Minibinder variants against an alphaproteobacterial short-chain dehydrogenase

The starting design was an 84-residue minibinder modelled against an NAD(P)-dependent dehydrogenase of the short-subunit alcohol dehydrogenase family, from Alphaproteobacteria. Every structure and binding outcome here came from prediction, and none was measured.

Target sequence, possibly a single domain of the protein: MHDPLSVPPGRVVIVTGGTRGLGRVIAETFLRARCTVAICGRHAPEALPSANGQVASFHPCDIRQADQARAFVDAVAERHGRLDIVINNAGGSPQADAATASPRFSEAIVALNLLAPLHVAQAANRIMAEQAEGGTIINITSIAAKRASPGTAVYAAAKAGLLSLTRSLAQEWGPKVRVNAITVGLVETEQSELTYGSAATRDAIAASLPLGRMGNGGDVAAAALYLASAGAAYVSGADLAVDGGGERPLFLEIVKQHRRDCAN

Starting design: MKKLLMKQDNVEIIYDEDEKIYILIYDGDEIEFQYLKTAVQLTIIYAQEGGDPKVEAAAKELLKKVDAYIEKYETDKVDPSKLN

Predicted complex (target, then binder):
Amino acid sequence: MHDPLSVPPGRVVIVTGGTRGLGRVIAETFLRARCTVAICGRHAPEALPSANGQVASFHPCDIRQADQARAFVDAVAERHGRLDIVINNAGGSPQADAATASPRFSEAIVALNLLAPLHVAQAANRIMAEQAEGGTIINITSIAAKRASPGTAVYAAAKAGLLSLTRSLAQEWGPKVRVNAITVGLVETEQSELTYGSAATRDAIAASLPLGRMGNGGDVAAAALYLASAGAAYVSGADLAVDGGGERPLFLEIVKQHRRDCAN
Amino acid sequence: MKKLLMKQDNVEIIYDEDEKIYILIYDGDEIEFQYLKTAVQLTIIYAQEGGDPKVEAAAKELLKKVDAYIEKYETDKVDPSKLN
Repeated sequence: MHDPLSVPPGRVVIVTGGTRGLGRVIAETFLRARCTVAICGRHAPEALPSANGQVASFHPCDIRQADQARAFVDAVAERHGRLDIVINNAGGSPQADAATASPRFSEAIVALNLLAPLHVAQAANRIMAEQAEGGTIINITSIAAKRASPGTAVYAAAKAGLLSLTRSLAQEWGPKVRVNAITVGLVETEQSELTYGSAATRDAIAASLPLGRMGNGGDVAAAALYLASAGAAYVSGADLAVDGGGERPLFLEIVKQHRRDCAN
Repeated sequence: MKKLLMKQDNVEIIYDEDEKIYILIYDGDEIEFQYLKTAVQLTIIYAQEGGDPKVEAAAKELLKKVDAYIEKYETDKVDPSKLN
């Protein structure tokens, strides 16, 4: 009997954005679970994700191009005879002032963060829907999808759209295919300085979170393992927050600071 | 008149002096920006997603110069002639 809270060995997994950062940790975690993992990108990274003597396969692919996304998914399924799990992790956006962002910039953000996951998901569903065991698709989203995100408005809109797609596609593609989202809070990666600034700034951010630390790739990867497991068999169309308890209401922090300042 | 700010493989960042905009050319896709920092940061995101470590390194080096400029002159409008 396989543990229902783990992914069975030998499952075939796609992780987009799997060469670095959060996606690499997710890829390594599924390799540790004895899955076969495929990642994509334009160029192979210097070192492929590896664990337990297994190495992720690399496939050249621009997932923003629907035909390339389909070819990538088809190649993985052809090579291994099945496709079980897709992690749509590729994404991101710089800070950009909405008033001055070019239309082409806005299109690029939507293409990467909303349409690319859809291209991969459509290709995956074509295969999974014909498999006796079906499959599962997990979309990595962001807390920006669920509250105001000044400076990343189009990114937030794209991620909110991805949450909407998660719900709609779960209904369209059940019973064979489950579709869920992980809403990621503030997570450290090797790119944390670009996103959050200095180590001192990151420490202050960590102290502000209810769990007293920023998240890491392992936190997200554990949620992905659960959603891909038999233990999540009745979970579809869901959004699982992995955010350390989320952001505190600012007014409460201001009230606390004011009371401390006045007591002195 | 166009000024090349970065080139690595099929990736370029250019300043168009006449239009006073920045242009990212990434594998043939052209995207216009009002701010150099935004162009450089998108380049890094694309390079990370594509596994382009040479492009990523070049863009991160340019980002360091851009961040230093923004801090020194207290403006996001980078004058390319004043980058170190």

The binder's fourth strand, from E30 to F33, lay along the target's S102, R104 and F105. Its first helix, including T38, L42 and I45, rested on the target's G92–Q95 loop and F105, and the turn after that helix made backbone hydrogen bonds with the target's R42 and H43. The binder's D27 and E56 formed salt bridges with the target's R42 and R20, respectively.

Each variant was compared with the working design, meaning the best one up to that point. All mutations were in the binder.

Variant 1. E30→P + F33→M changed the fourth strand, where E30 had made a backbone hydrogen bond to the target's R104 and F33 had packed against the target's F105. With these mutations, engagement with the target was predicted to be severely impaired. No reliable bound arrangement emerged. Proline has no backbone NH and fits poorly in most strands, while methionine replaces a flat ring with a flexible chain, so either could have been responsible.

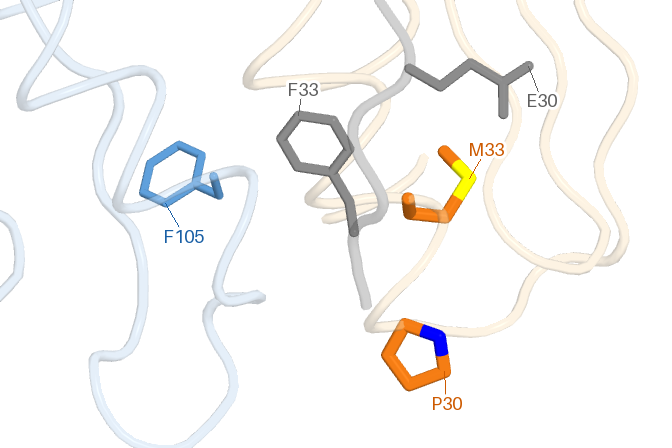
E30→P + F33→M laid onto the earlier design's pose near the target's F105, with old side chains in gray, new ones in orange and target residues in blue. These views use one predicted model apiece and draw its polar contacts as dashes; a bond that most other predictions lack is treated as absent in the text.

Variant 2. In I45→Q + P53→E, the isoleucine had rested on the target's G92, S93 and P94, while the proline, in the second helix, had no steady contact. The variant was predicted to bind more loosely than the working design. Q45 hydrogen-bonded to the backbone of the target's G92 and S93 but lost the packing on S93 and P94, and E53 sat near the target's E46. The new hydrogen bonds may not have repaid the lost nonpolar contact, and repulsion between the glutamates could have added to the cost.

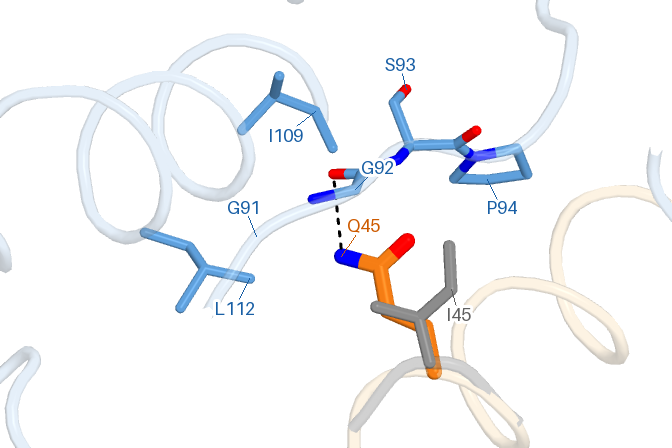
I45→Q beside the target's G91–P94 loop, I109 and L112.

Variant 3. Q41→S + E56→M replaced a first-helix glutamine that packed on the target's P94 and the glutamate that paired with the target's R20. As far as predicted binding went, the pair was neutral, and it was not kept. S41 still packed on P94, whereas M56 only grazed the target's R20 and Q191. This suggested that neither the long side chain at 41 nor this salt bridge was essential.

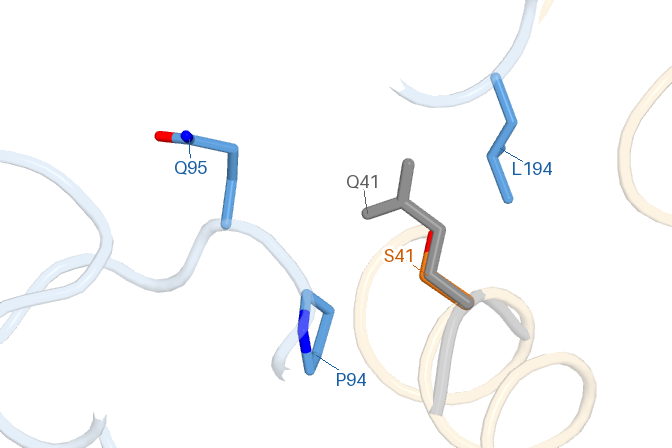
Q41→S with the target's P94, Q95 and L194.

Variant 4. D29→Q + I45→S altered a fourth-strand aspartate that brushed the target's R64 and the isoleucine on the target's G92–P94 loop. Engagement was expected to suffer greatly, and the binder could not be placed with confidence. Serine offers little nonpolar surface to lay against that loop, which was a plausible cause, although a negative charge near R64 was removed at the same time.

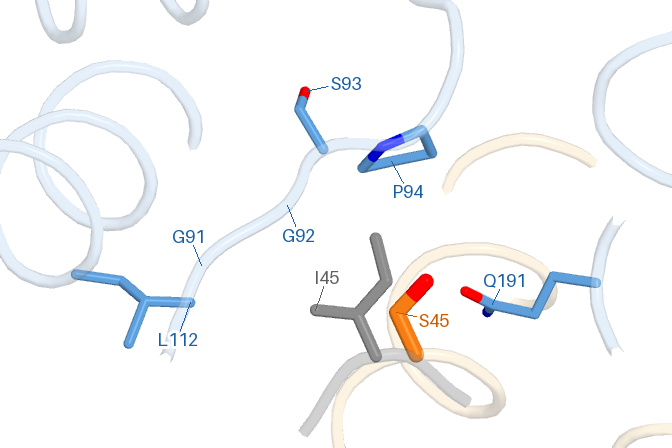
I45→S with the target's G91–P94 loop, L112 and Q191.

Variant 5. F33→Y + Y46→V changed two aromatic residues: F33 had met the target's F105, and Y46, in the first helix, had packed on and hydrogen-bonded to the target's R64. Modelled binding was far looser than for the working design, with no dependable pose. Valine could supply neither the reach nor the hydroxyl of Y46, and tyrosine at 33 may have pushed a polar group into a nonpolar contact. Their effects could not be separated.

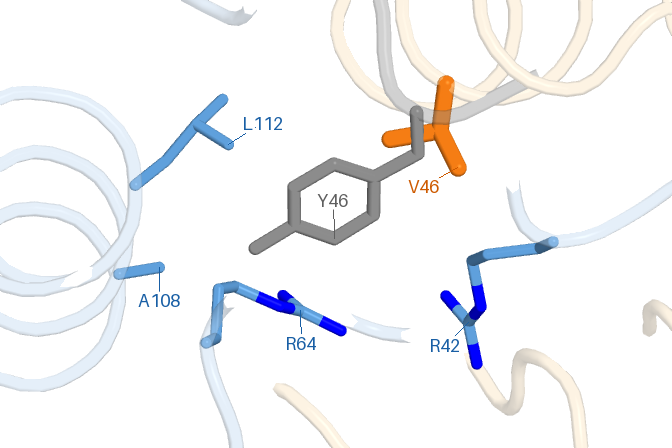
Y46→V with the target's R42, R64, A108 and L112.

Variant 6. I31→E + F33→I replaced both fourth-strand side chains that lay on the target's F105, of which I31 also touched the target's R104. The pair was strongly detrimental to predicted binding and left the placement uncertain. Although glutamate might in principle pair with R104, the likelier reading was that a charge beside F105, together with the loss of the ring at 33, spoiled a hydrophobic patch.

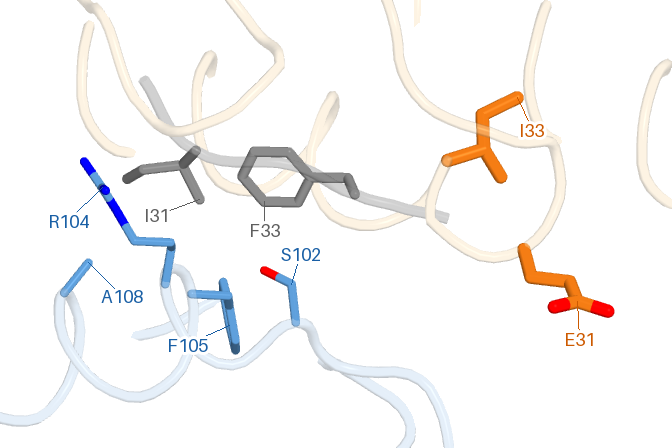
I31→E + F33→I laid onto the earlier design's pose, with the target's S102, R104, F105 and A108.

Variant 7. E56→R + K60→P fell in the second helix, where E56 had formed a salt bridge with the target's R20 and K60 had lightly touched the target's Q191. Engagement was predicted to be impaired. R56 put a positive charge close to R20, and P60 had no lasting contact. Elsewhere, the binder's Y46 gained packing on the target's L112, while the binder's Q34 left the target's T100. Since an uncharged residue at 56 had been tolerated, repulsion or a proline-distorted helix seemed likelier causes than the missing salt bridge.

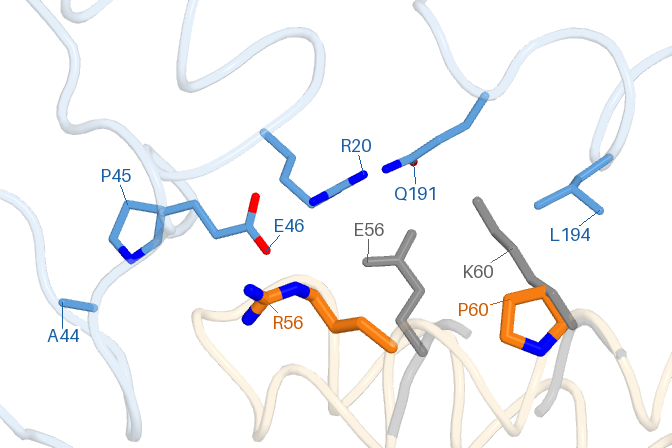
E56→R + K60→P with the target's R20, A44, P45, E46, Q191 and L194.

Variant 8. I31→L + K60→R made conservative substitutions at the isoleucine on the target's R104 and F105 and at the lysine grazing the target's Q191. The variant was computed to bind much more loosely than the working design, and no convincing complex formed. The earlier contacts did not readily explain so large a drop. One possibility was that position 31 needed the β-branched shape of isoleucine, which suits strands, as well as its hydrophobicity.

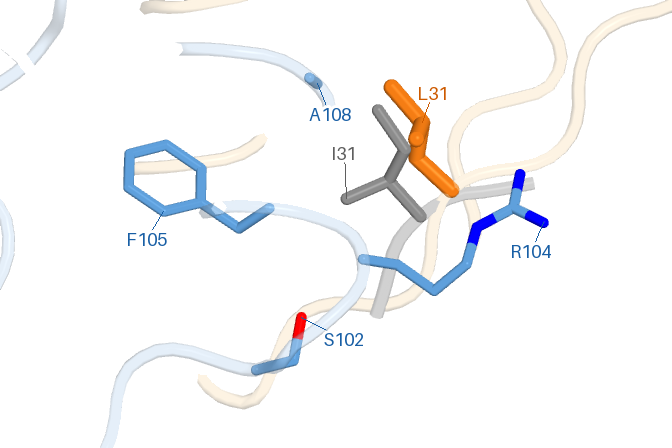
I31→L with the target's S102, R104, F105 and A108.

Variant 9. I31→S + I45→Y replaced the isoleucines that had packed on the target's R104 and F105 and on its G92–P94 loop, respectively. For predicted binding, this was highly detrimental, and the binder found no trustworthy position. Serine probably left F105 poorly covered, and tyrosine may have been too bulky to sit so close to the loop's backbone.

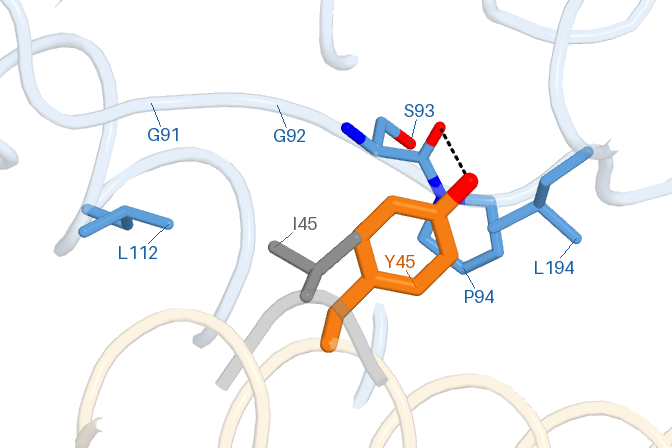
I45→Y with the target's G91–P94 loop, L112 and L194.

Variant 10. Y26→P + E56→R changed a third-strand tyrosine that lay on the target's R42 and the glutamate paired with the target's R20. The model pointed to badly impaired engagement, without a credible pose. E56→R had done less harm in variant 7, with a different partner mutation, so disruption of the strand by proline probably added to any repulsion from R20.

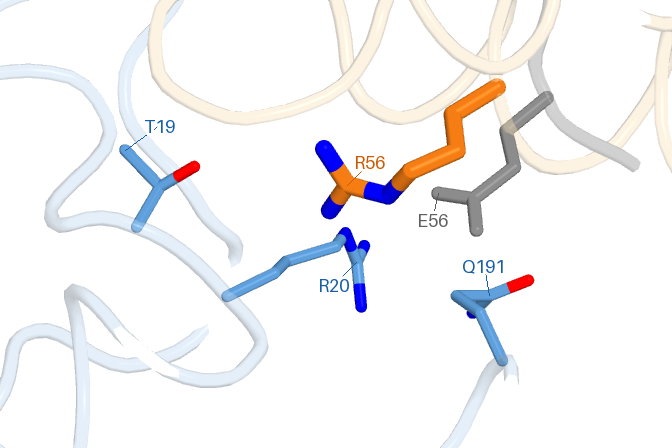
E56→R laid onto the earlier design's pose, with the target's T19, R20 and Q191.

Variant 11. In L42→V + L63→Y, the binder's L42 had packed on the target's P94 and F105 from the first helix, and L63 had just reached the target's L194 from the second. Binding was expected to be far looser than that of the working design, and the complex was not reliably resolved. Valine is shorter and less comfortable in helices than leucine, so it may have failed to span P94 and F105. An effect of the tyrosine could not be excluded.

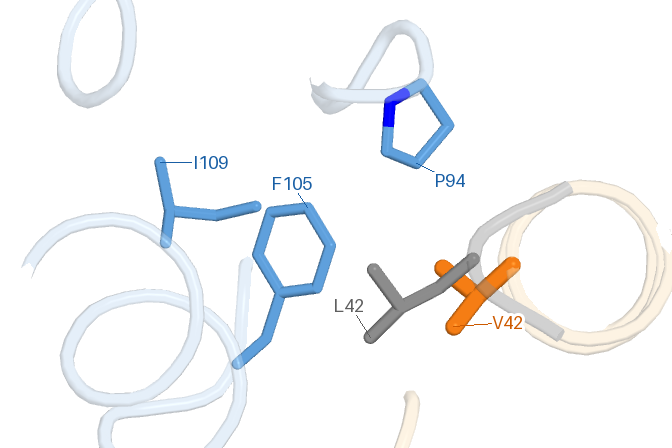
L42→V with the target's P94, F105 and I109.

Variant 12. E30→Q + L63→W changed the residue whose backbone bonded to the target's R104 and the leucine at the edge of the target's L194. The pair was neutral for predicted binding and was not carried forward. Q30 kept the backbone hydrogen bond, W63 packed on L194, and the binder's E49 gained packing on the target's G91. The charge at 30 thus appeared dispensable, and the added contacts brought no evident net benefit.

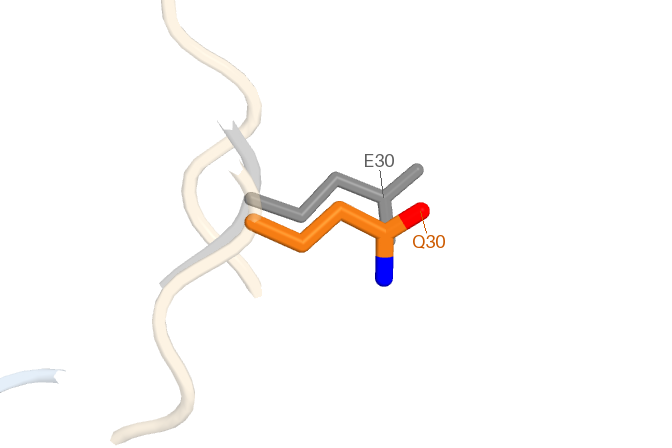
E30→Q, with no target residue near enough to be drawn.

Variant 13. Y26→E + K60→L replaced the tyrosine lying on the target's R42 and the lysine that skimmed the target's Q191. Engagement was predicted to be enhanced, and this variant became the working design. E26 formed salt bridges with the target's R42 and R64. L60 had no steady contact, and the binder's Q48 lost its packing on the target's R20. A carboxylate between two arginines was the likeliest source of the gain, though removing the lysine also made the binder less positive opposite an arginine-rich surface.

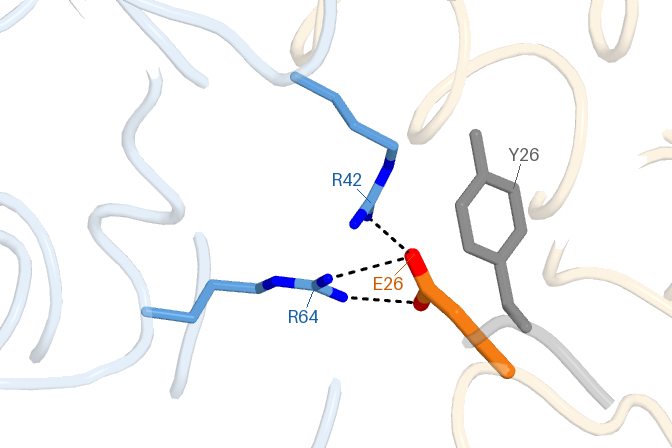
Y26→E with the target's R42 and R64.

Variant 14. Q41→G + G51→N changed the glutamine on the target's P94 and a glycine, in the loop after the first helix, that made only slight contact with the target's T19 and H43. The variant was modelled as binding more tightly than the working design and replaced it. G41 hardly touched P94, but N51 packed on the target's T19 and P45 and hydrogen-bonded to its R20 and the backbone of its H43 and A44. The binder's T38 gained packing on the target's A96, while the binder's Y46 and Q48 recovered their hydrogen bond to R64 and packing on R20, respectively. An amide can both donate and accept hydrogen bonds, which probably suited these polar loops, although the glycine may also have let the helix settle.

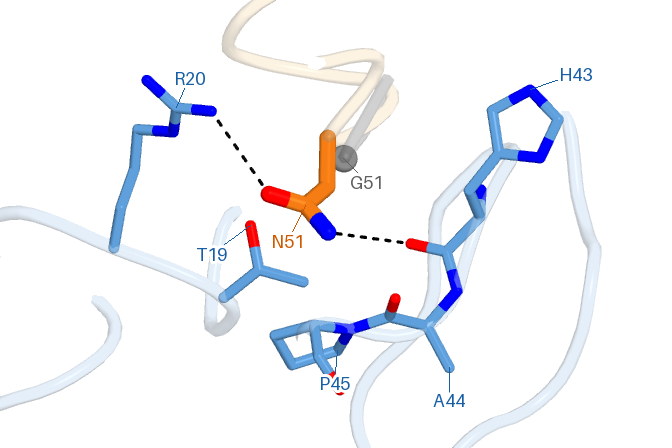
G51→N with the target's T19, R20, H43, A44 and P45.

Variant 15. I45→V + E49→V lay in the first helix, where I45 had rested on the target's G92–P94 loop and E49 had packed on the target's A90 and hydrogen-bonded to the backbone of its G91. The pair was beneficial to predicted binding, and both mutations entered the working design. V45 kept the packing on the target's G92 and S93, while V49 and the binder's Y46 both came to pack on the target's L112. Exchanging a partly enclosed charge for a nonpolar contact plausibly helped. Unlike the glutamine, serine and tyrosine tried earlier, valine also kept position 45 compact and hydrophobic.

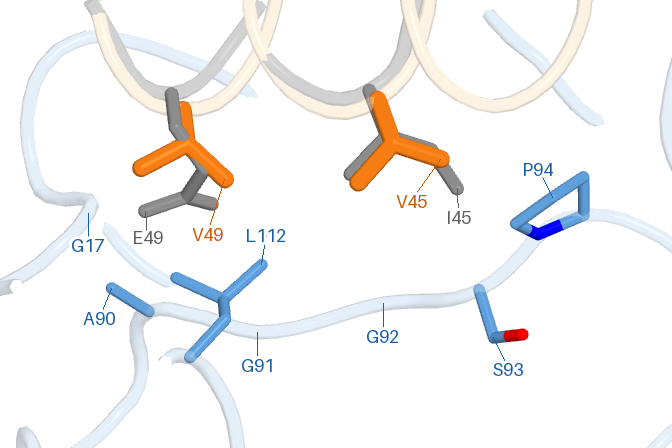
I45→V + E49→V with the target's G17, A90–P94 loop and L112.

Variant 16. E26→F + E30→D replaced the glutamate bridging the target's R42 and R64 and the one whose backbone bonded to the target's R104. Engagement was expected to be heavily impaired, and the working design stayed as it was. Neither new residue held a contact, the binder's D27 lost the target's R42, and its I31 lost the target's R104 and F105. Instead, the binder's Q8 met R104, and its D9 and Y35 met the target's S102, suggesting a shifted pose. Losing the salt bridges, aspartate's poor fit in strands, or both could have displaced the binder.

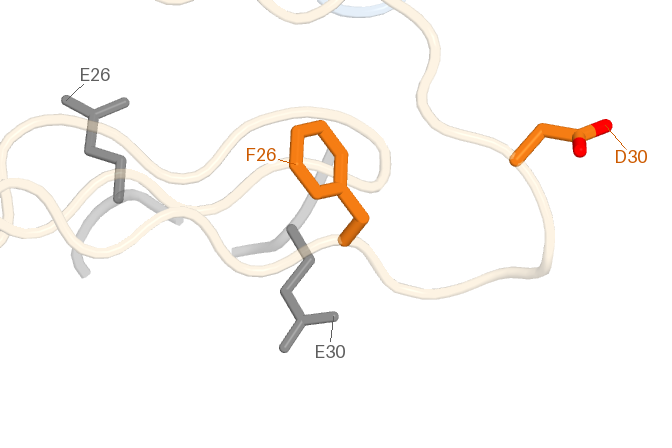
E26→F + E30→D, with the old binder laid onto the new pose and no target residue close enough to be drawn.

Variant 17. D27→E + E30→A changed the loop aspartate paired with the target's R42 and, again, the residue bonded to the target's R104. Predicted binding was far looser than that of the working design. Neither E27 nor A30 kept a steady contact. The binder's E26 lost the target's R64 and its I31 lost the target's R104 and F105, while its D52 gained packing on the target's R42. Because the charge at 27 was retained and alanine can still make a backbone bond, altered loop geometry or a less stable strand was a possible explanation, but the contacts did not settle it.

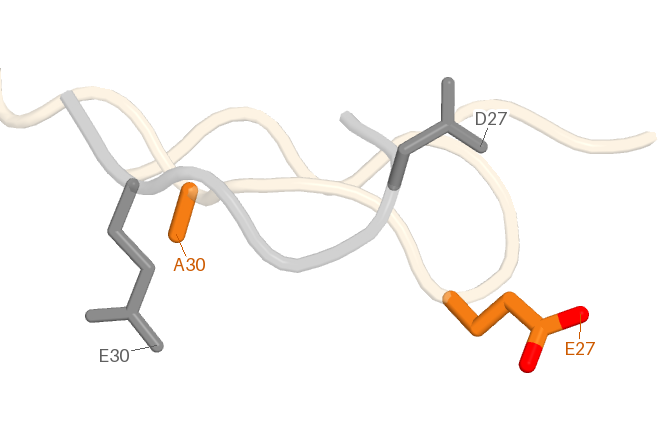
D27→E + E30→A, with the old binder laid onto the new pose and no target residue within drawing range.

The best design overall was variant 15, which carried Y26→E + Q41→G + I45→V + E49→V + G51→N + K60→L. It was predicted to bind far better than the starting design, with a confidently modelled interface in which the binder's L60 also packed on the target's L194.

Final design: MKKLLMKQDNVEIIYDEDEKIYILIEDGDEIEFQYLKTAVGLTIVYAQVGNDPKVEAAALELLKKVDAYIEKYETDKVDPSKLN

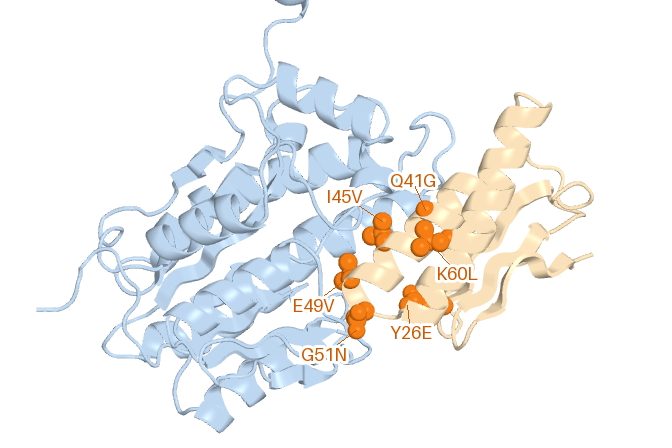
The whole final complex, with the target in pale blue, the binder in pale orange and the side chains that differ from the start as orange spheres.

Mutations always came in pairs, so the preferences at single positions remain inferences. The predictions favored a hydrophobic center, with the binder's I31, F33 and L42 covering the target's F105, a compact aliphatic residue at 45 against the target's G92–S93 backbone, and V49 and Y46 on the target's L112. Around it they favored the acidic E26 and D27 facing the target's R42 and R64, asparagine at 51 among the target's T19, R20 and H43–P45, and glutamate or glutamine at 30 to keep the backbone bond to the target's R104. Position 41 tolerated small residues, and 56 tolerated an uncharged one.

The predictions disfavored proline in the binder's strands or within its second helix, like charges near the target's R20 or E46, and polar or bulky residues at 45. Every variant that altered the binder's D27, I31, F33, L42 or Y46 was predicted to bind far worse, even with conservative substitutions, which argued for leaving those side chains in place.